Scientist: A tyrosine on one helix of the target, a DUF4157 domain-containing protein from Myxococcota, sits in a cluster of our nanobody's side chains.

The target sequence is: MSAQSGAASSGAQVQGPRATPRTDAYLDDLRREFPRLRIVHKQDHAWSRRIDALLRAITFGGQAAYVSTYTTVLGCTIYLPSAWAERSDEARYITLRHEAVHLRQFRRFTVPGMTLIYGLPLFPVGLALGRALIEWEAYRETLAAYADVYGIEGARDPALHAHIRLQFTGPAYVFMWPFPRMVQRAIDREVAALEAHRQTPAAP

The starting nanobody is: QVQLQESGGGLVQAGGSLRLSCVASGRIPDDTLMVWFRQAPGKERKFVAAISSGITSYAESVKGRFTISRDNAKNTVHLQMNSLKPEDTAVYYCHSLDRPTMNDYWGKGTQVTVSS

Colleague: That is target Tyr150. The binder's CDR3 loop also reaches target Tyr146, Asp157, Arg87 and Ser88. Numbering is sequential along each chain, with no antibody scheme. Every structure and binding effect we discuss is a model's prediction, not an experimental finding.

Scientist: Each round edits the best binder so far, the baseline. What does L97W+R99M do? Binder Leu97 touches target Tyr146 and Tyr150, while Arg99 lies against target Tyr146, Ala159 and Leu160 and forms a salt bridge with Asp157.

Colleague: Predicted binding is greatly reduced. The binder shifts, Trp97 trades target Tyr150 for Ala91 and Ile94, and Met99 reaches target His163 but loses Asp157. Either the added bulk or the lost salt bridge could be responsible.

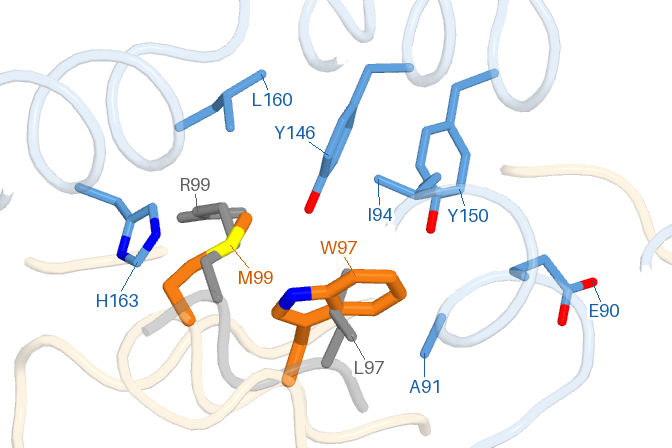
L97W+R99M near target Tyr146, Tyr150 and His163, with old side chains gray, new ones orange and target residues blue. Each close-up shows one of several predicted models, with close polar atoms joined by dashes; a bond that most other predictions lack is treated as absent in the text.

Scientist: Binder Asp104 hydrogen-bonds to the backbone and side chain of target Ser88. How about D104Q?

Colleague: It scores far below the baseline, and no reliable bound arrangement emerges. The longer, neutral glutamine may be unable to reproduce those bonds.

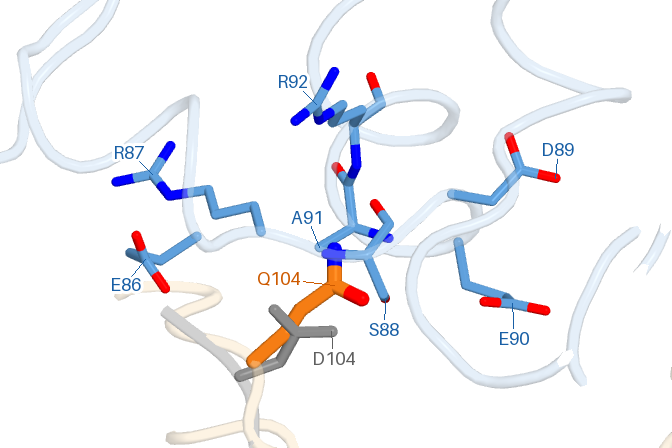
D104Q overlaid on the baseline pose, near target Arg87, Ser88 and Glu90.

Scientist: And R99Y, replacing the arginine that pairs with target Asp157?

Colleague: That is expected to enhance affinity, and it enters the baseline. Tyr99 hydrogen-bonds to target Asp157, keeps Tyr146, Ala159 and Leu160, and adds His163. Its ring probably fills this patch better while its hydroxyl preserves a polar link.

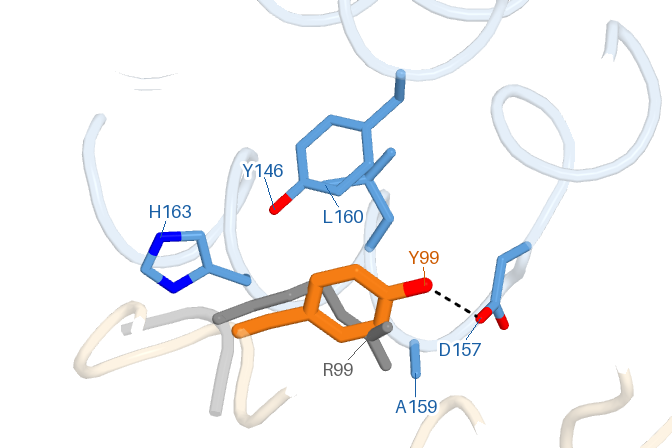
R99Y among target Tyr146, Asp157, Ala159, Leu160 and His163.

Scientist: Binder Asn103 now only grazes target Ala83 and Arg87. What happens with N103W?

Colleague: It is predicted to be severely damaging. The binder's placement becomes uncertain, which such faint contacts do not explain. Perhaps the loop cannot accommodate a large ring here.

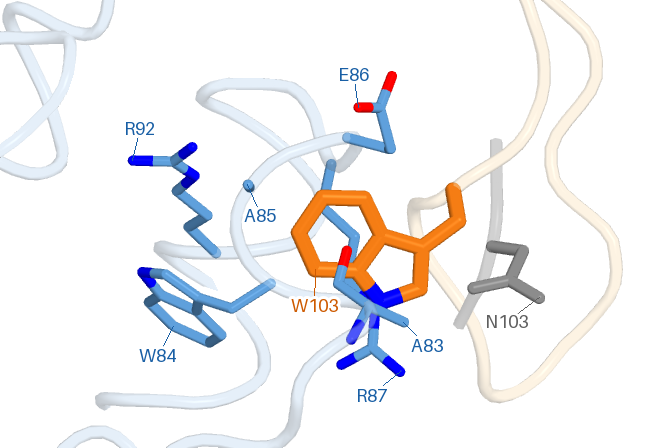
N103W overlaid on the baseline pose, beside target Ala83, Trp84 and Arg87.

Scientist: Take L97I+Y99W. Binder Leu97 rests on target Tyr146 and Tyr150, and Tyr99 bonds to target Asp157.

Colleague: The pair is predicted to bind far worse, with no dependable pose. Isoleucine branches closer to the backbone and tryptophan lacks the hydroxyl, so either might spoil the fit.

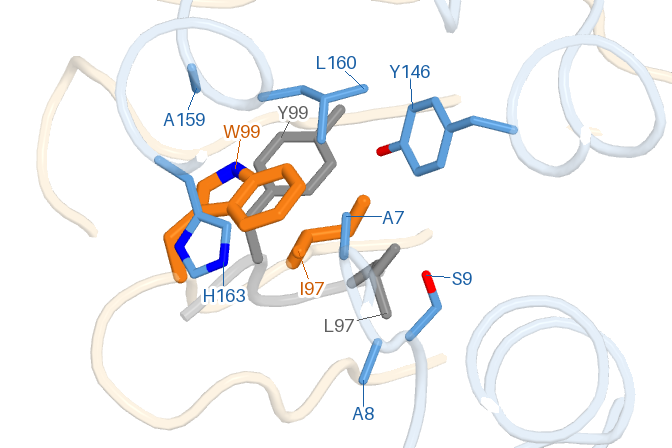
L97I+Y99W with target Tyr146, Ala159, Leu160 and His163.

Scientist: In CDR1, binder Leu33 leans on target Tyr150. How does L33Y fare?

Colleague: It scores far below the baseline. Tyr33 keeps that contact and adds target Gly154 and Asp157, but binder Ser57 loses a hydrogen bond to the Tyr150 backbone, and binder Glu44 leaves target Pro21. Fitting the larger ring seems to cost contacts elsewhere.

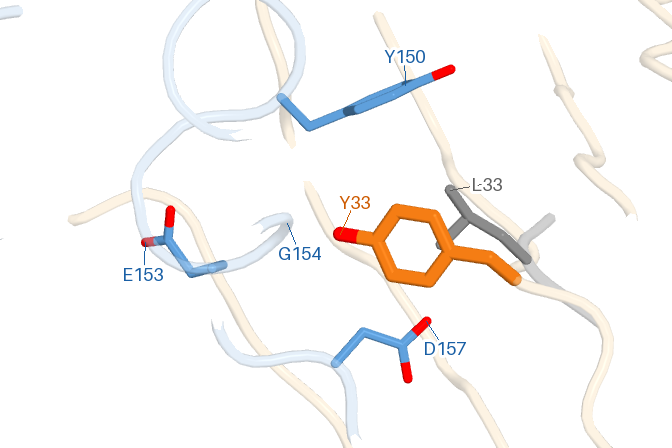
L33Y beside target Tyr150, Gly154 and Asp157.

Scientist: What about L97E, at the leucine touching target Tyr146 and Tyr150?

Colleague: Predicted binding is sharply reduced, and the model cannot place the binder with confidence. A carboxylate probably pays heavily for shedding water beside those aromatic rings.

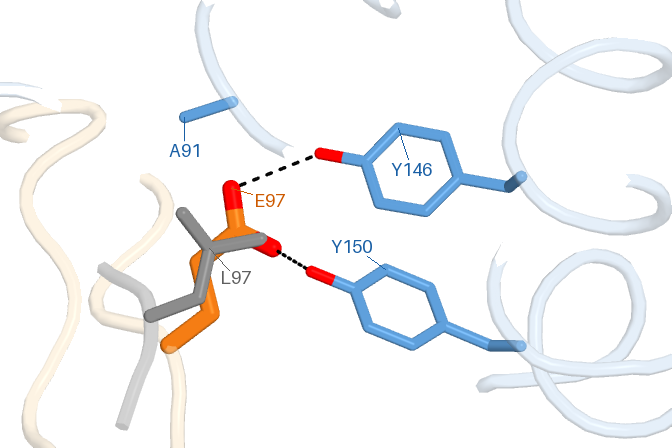
L97E with target Ala91, Tyr146 and Tyr150.

Scientist: Binder Ser53, in CDR2, has no consistent contact with the target. What does S53L bring?

Colleague: It is predicted to be advantageous, so the baseline becomes S53L+R99Y. Leu53 has no lasting target contact in this complex either, so the contacts leave the gain unexplained.

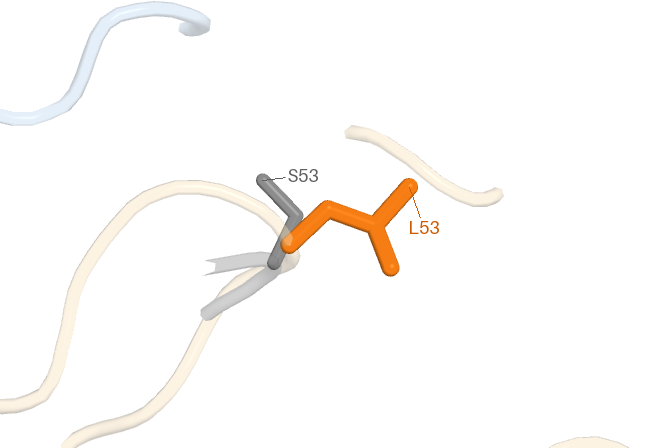
S53L, with no target residue close enough to be drawn.

Scientist: Binder Thr101 touches target Thr69, and its backbone hydrogen-bonds to target Arg87. How does a round with T101D go?

Colleague: That edit is expected to reduce affinity greatly. No clear pose emerges. Aspartate could in principle keep a backbone bond, so its charge or its effect on loop shape may be the trouble.

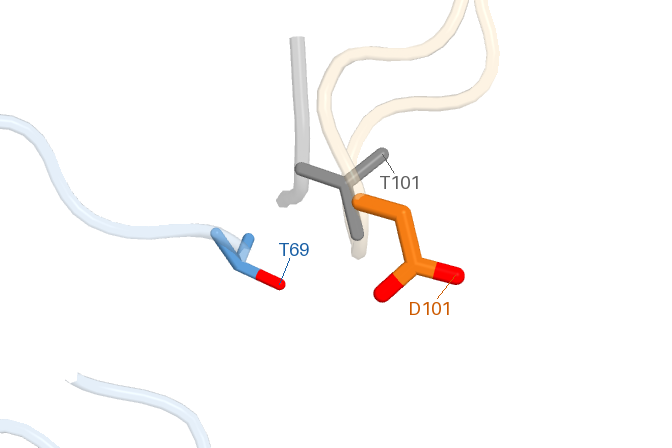
T101D next to target Thr69.

Scientist: And S57Q? Binder Ser57 bonds to the backbone of target Tyr150 and touches Glu153.

Colleague: The variant is predicted to bind much worse. Gln57 still touches target Glu153, but the hydrogen bond goes and the binder shifts, losing contacts that include its Phe37 with target Glu90. The spacing here probably suits a short side chain.

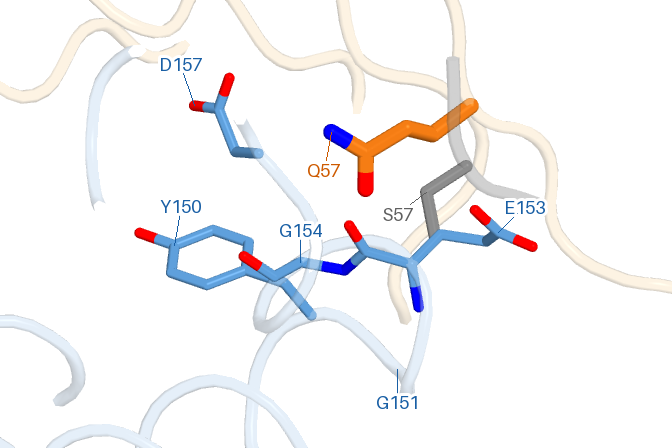
S57Q near target Tyr150, Glu153 and Gly154.

Scientist: Back at binder Leu33, against target Tyr150, what does L33R do?

Colleague: It scores far below the baseline. Arg33 forms a salt bridge with target Asp157, and the binder shifts, bringing its Leu53 onto target Pro158 and Ala159. However, binder positions 33 and 35 both leave target Tyr150, and Phe37 leaves target Glu90. The gains apparently fail to cover the losses.

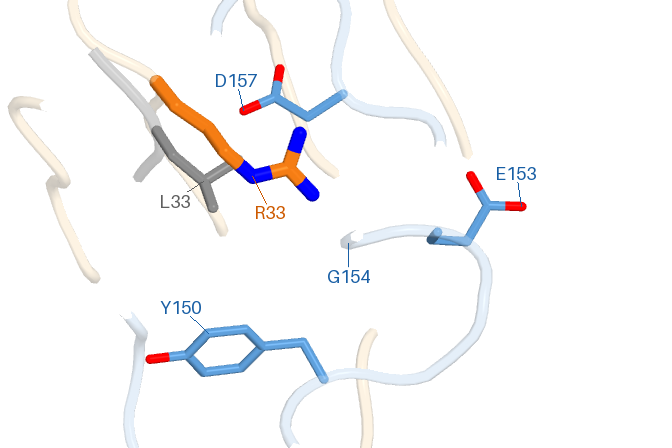
L33R with target Tyr150, Glu153 and Asp157.

Scientist: What of D104F, replacing the aspartate bonded to target Ser88?

Colleague: It is predicted to be highly damaging. Phe104 lies against target Ala91 and Tyr146, with the binder in a different pose. In this background, the new packing seems a poor exchange for the Ser88 bonds.

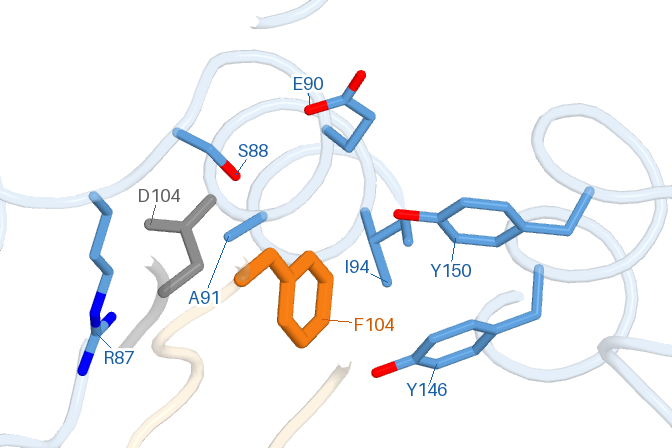
D104F among target Ser88, Ala91 and Tyr146.

Scientist: And L33R+D104F? The baseline still has Leu33 on target Tyr150 and Asp104 on target Ser88.

Colleague: Predicted binding is improved, and both edits join the baseline. Arg33 pairs with target Asp157 and hydrogen-bonds to the Glu153 backbone, while Phe104 meets target Glu90, Ala91 and Tyr146. The binder shifts and sheds some contacts, but its Phe47 gains target Glu153 and its Ser52 gains target Pro158 and a bond to the Ala159 backbone. Each edit alone scores far lower, so they probably support the same shifted pose from opposite sides of the site.

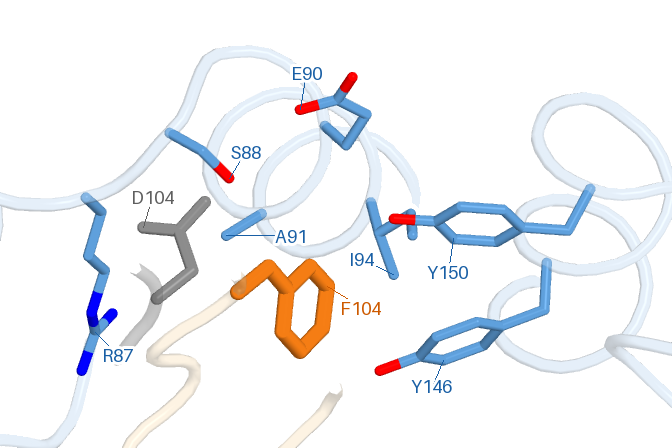
D104F, from the L33R+D104F pair, with target Glu90, Ala91 and Tyr146.

Scientist: Binder Thr101 now just brushes target Arg87, and Phe104 sits on target Glu90, Ala91 and Tyr146. What follows from T101D+F104V?

Colleague: The design is predicted to bind far worse and has no trustworthy pose. Valine may be too short to replace the ring, but T101D also scores poorly alone in an earlier baseline, so the loss cannot be pinned on valine.

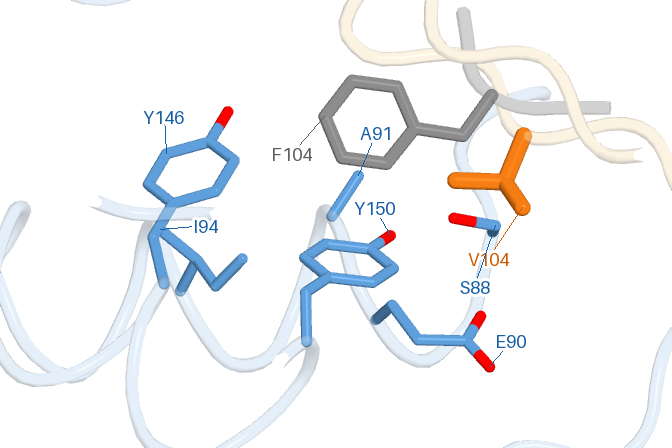
F104V, from the T101D+F104V pair, near target Glu90, Ala91 and Tyr146.

Scientist: Binder His95 presses against target Tyr150 and hydrogen-bonds to it. How does H95Y compare?

Colleague: It scores below the baseline. Tyr95 keeps both interactions, but binder Phe37 loses target Tyr150, and the hydrogen bonds from binder Arg33 to target Glu153 and binder Trp106 to target Glu90 disappear. The larger ring probably nudges its neighbors out of place.

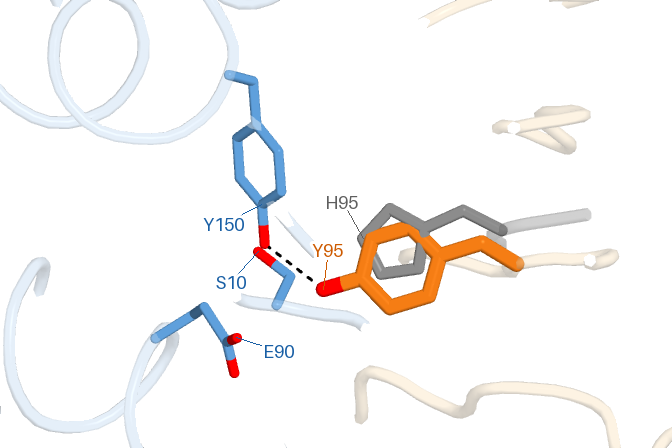
H95Y beside target Glu90 and Tyr150.

Scientist: Which design comes out best overall?

Colleague: The one carrying L33R+S53L+R99Y+D104F. It scores far above the starting nanobody, and its interface is predicted with confidence.

Its sequence is: QVQLQESGGGLVQAGGSLRLSCVASGRIPDDTRMVWFRQAPGKERKFVAAISLGITSYAESVKGRFTISRDNAKNTVHLQMNSLKPEDTAVYYCHSLDYPTMNFYWGKGTQVTVSS

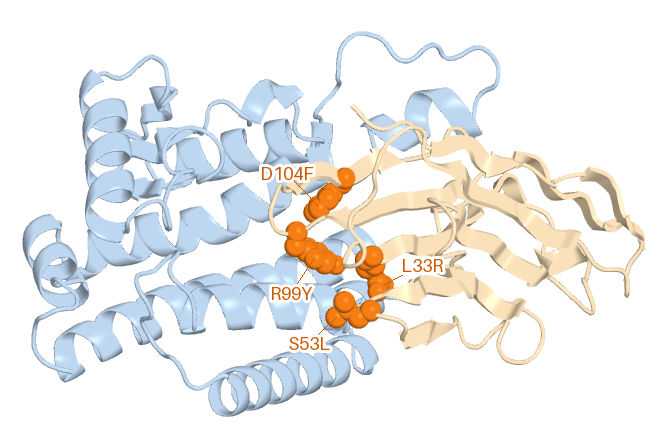
The final complex, with the target pale blue, the binder pale orange and the side chains that differ from the start as orange spheres.

Scientist: So what does this target want from a binder?

Colleague: The predictions favor binder Phe37, His95 and Leu97 around target Tyr150, giving nonpolar packing and a hydrogen bond from a compact ring. At binder position 99 they favor tyrosine, which covers the patch from target Tyr146 to His163 while bonding to Asp157. They also favor arginine at 33, pairing with that same aspartate, and phenylalanine at 104, against target Ala91 and Tyr146, but only together. In CDR2, they prefer a small serine at 57 and leucine at 53, which meets target Pro158 and Ala159 in the final pose, although its benefit appears before those contacts do.

Scientist: And what should a designer avoid?

Colleague: In the backgrounds tried, the predictions disfavor acidic side chains at binder positions 97 and 101, tyrosine at 33 or 95, tryptophan at 103, and glutamine at 57 or 104. They also caution against judging an edit by its own contacts, since a side chain can gain partners while the rest of the interface loses them.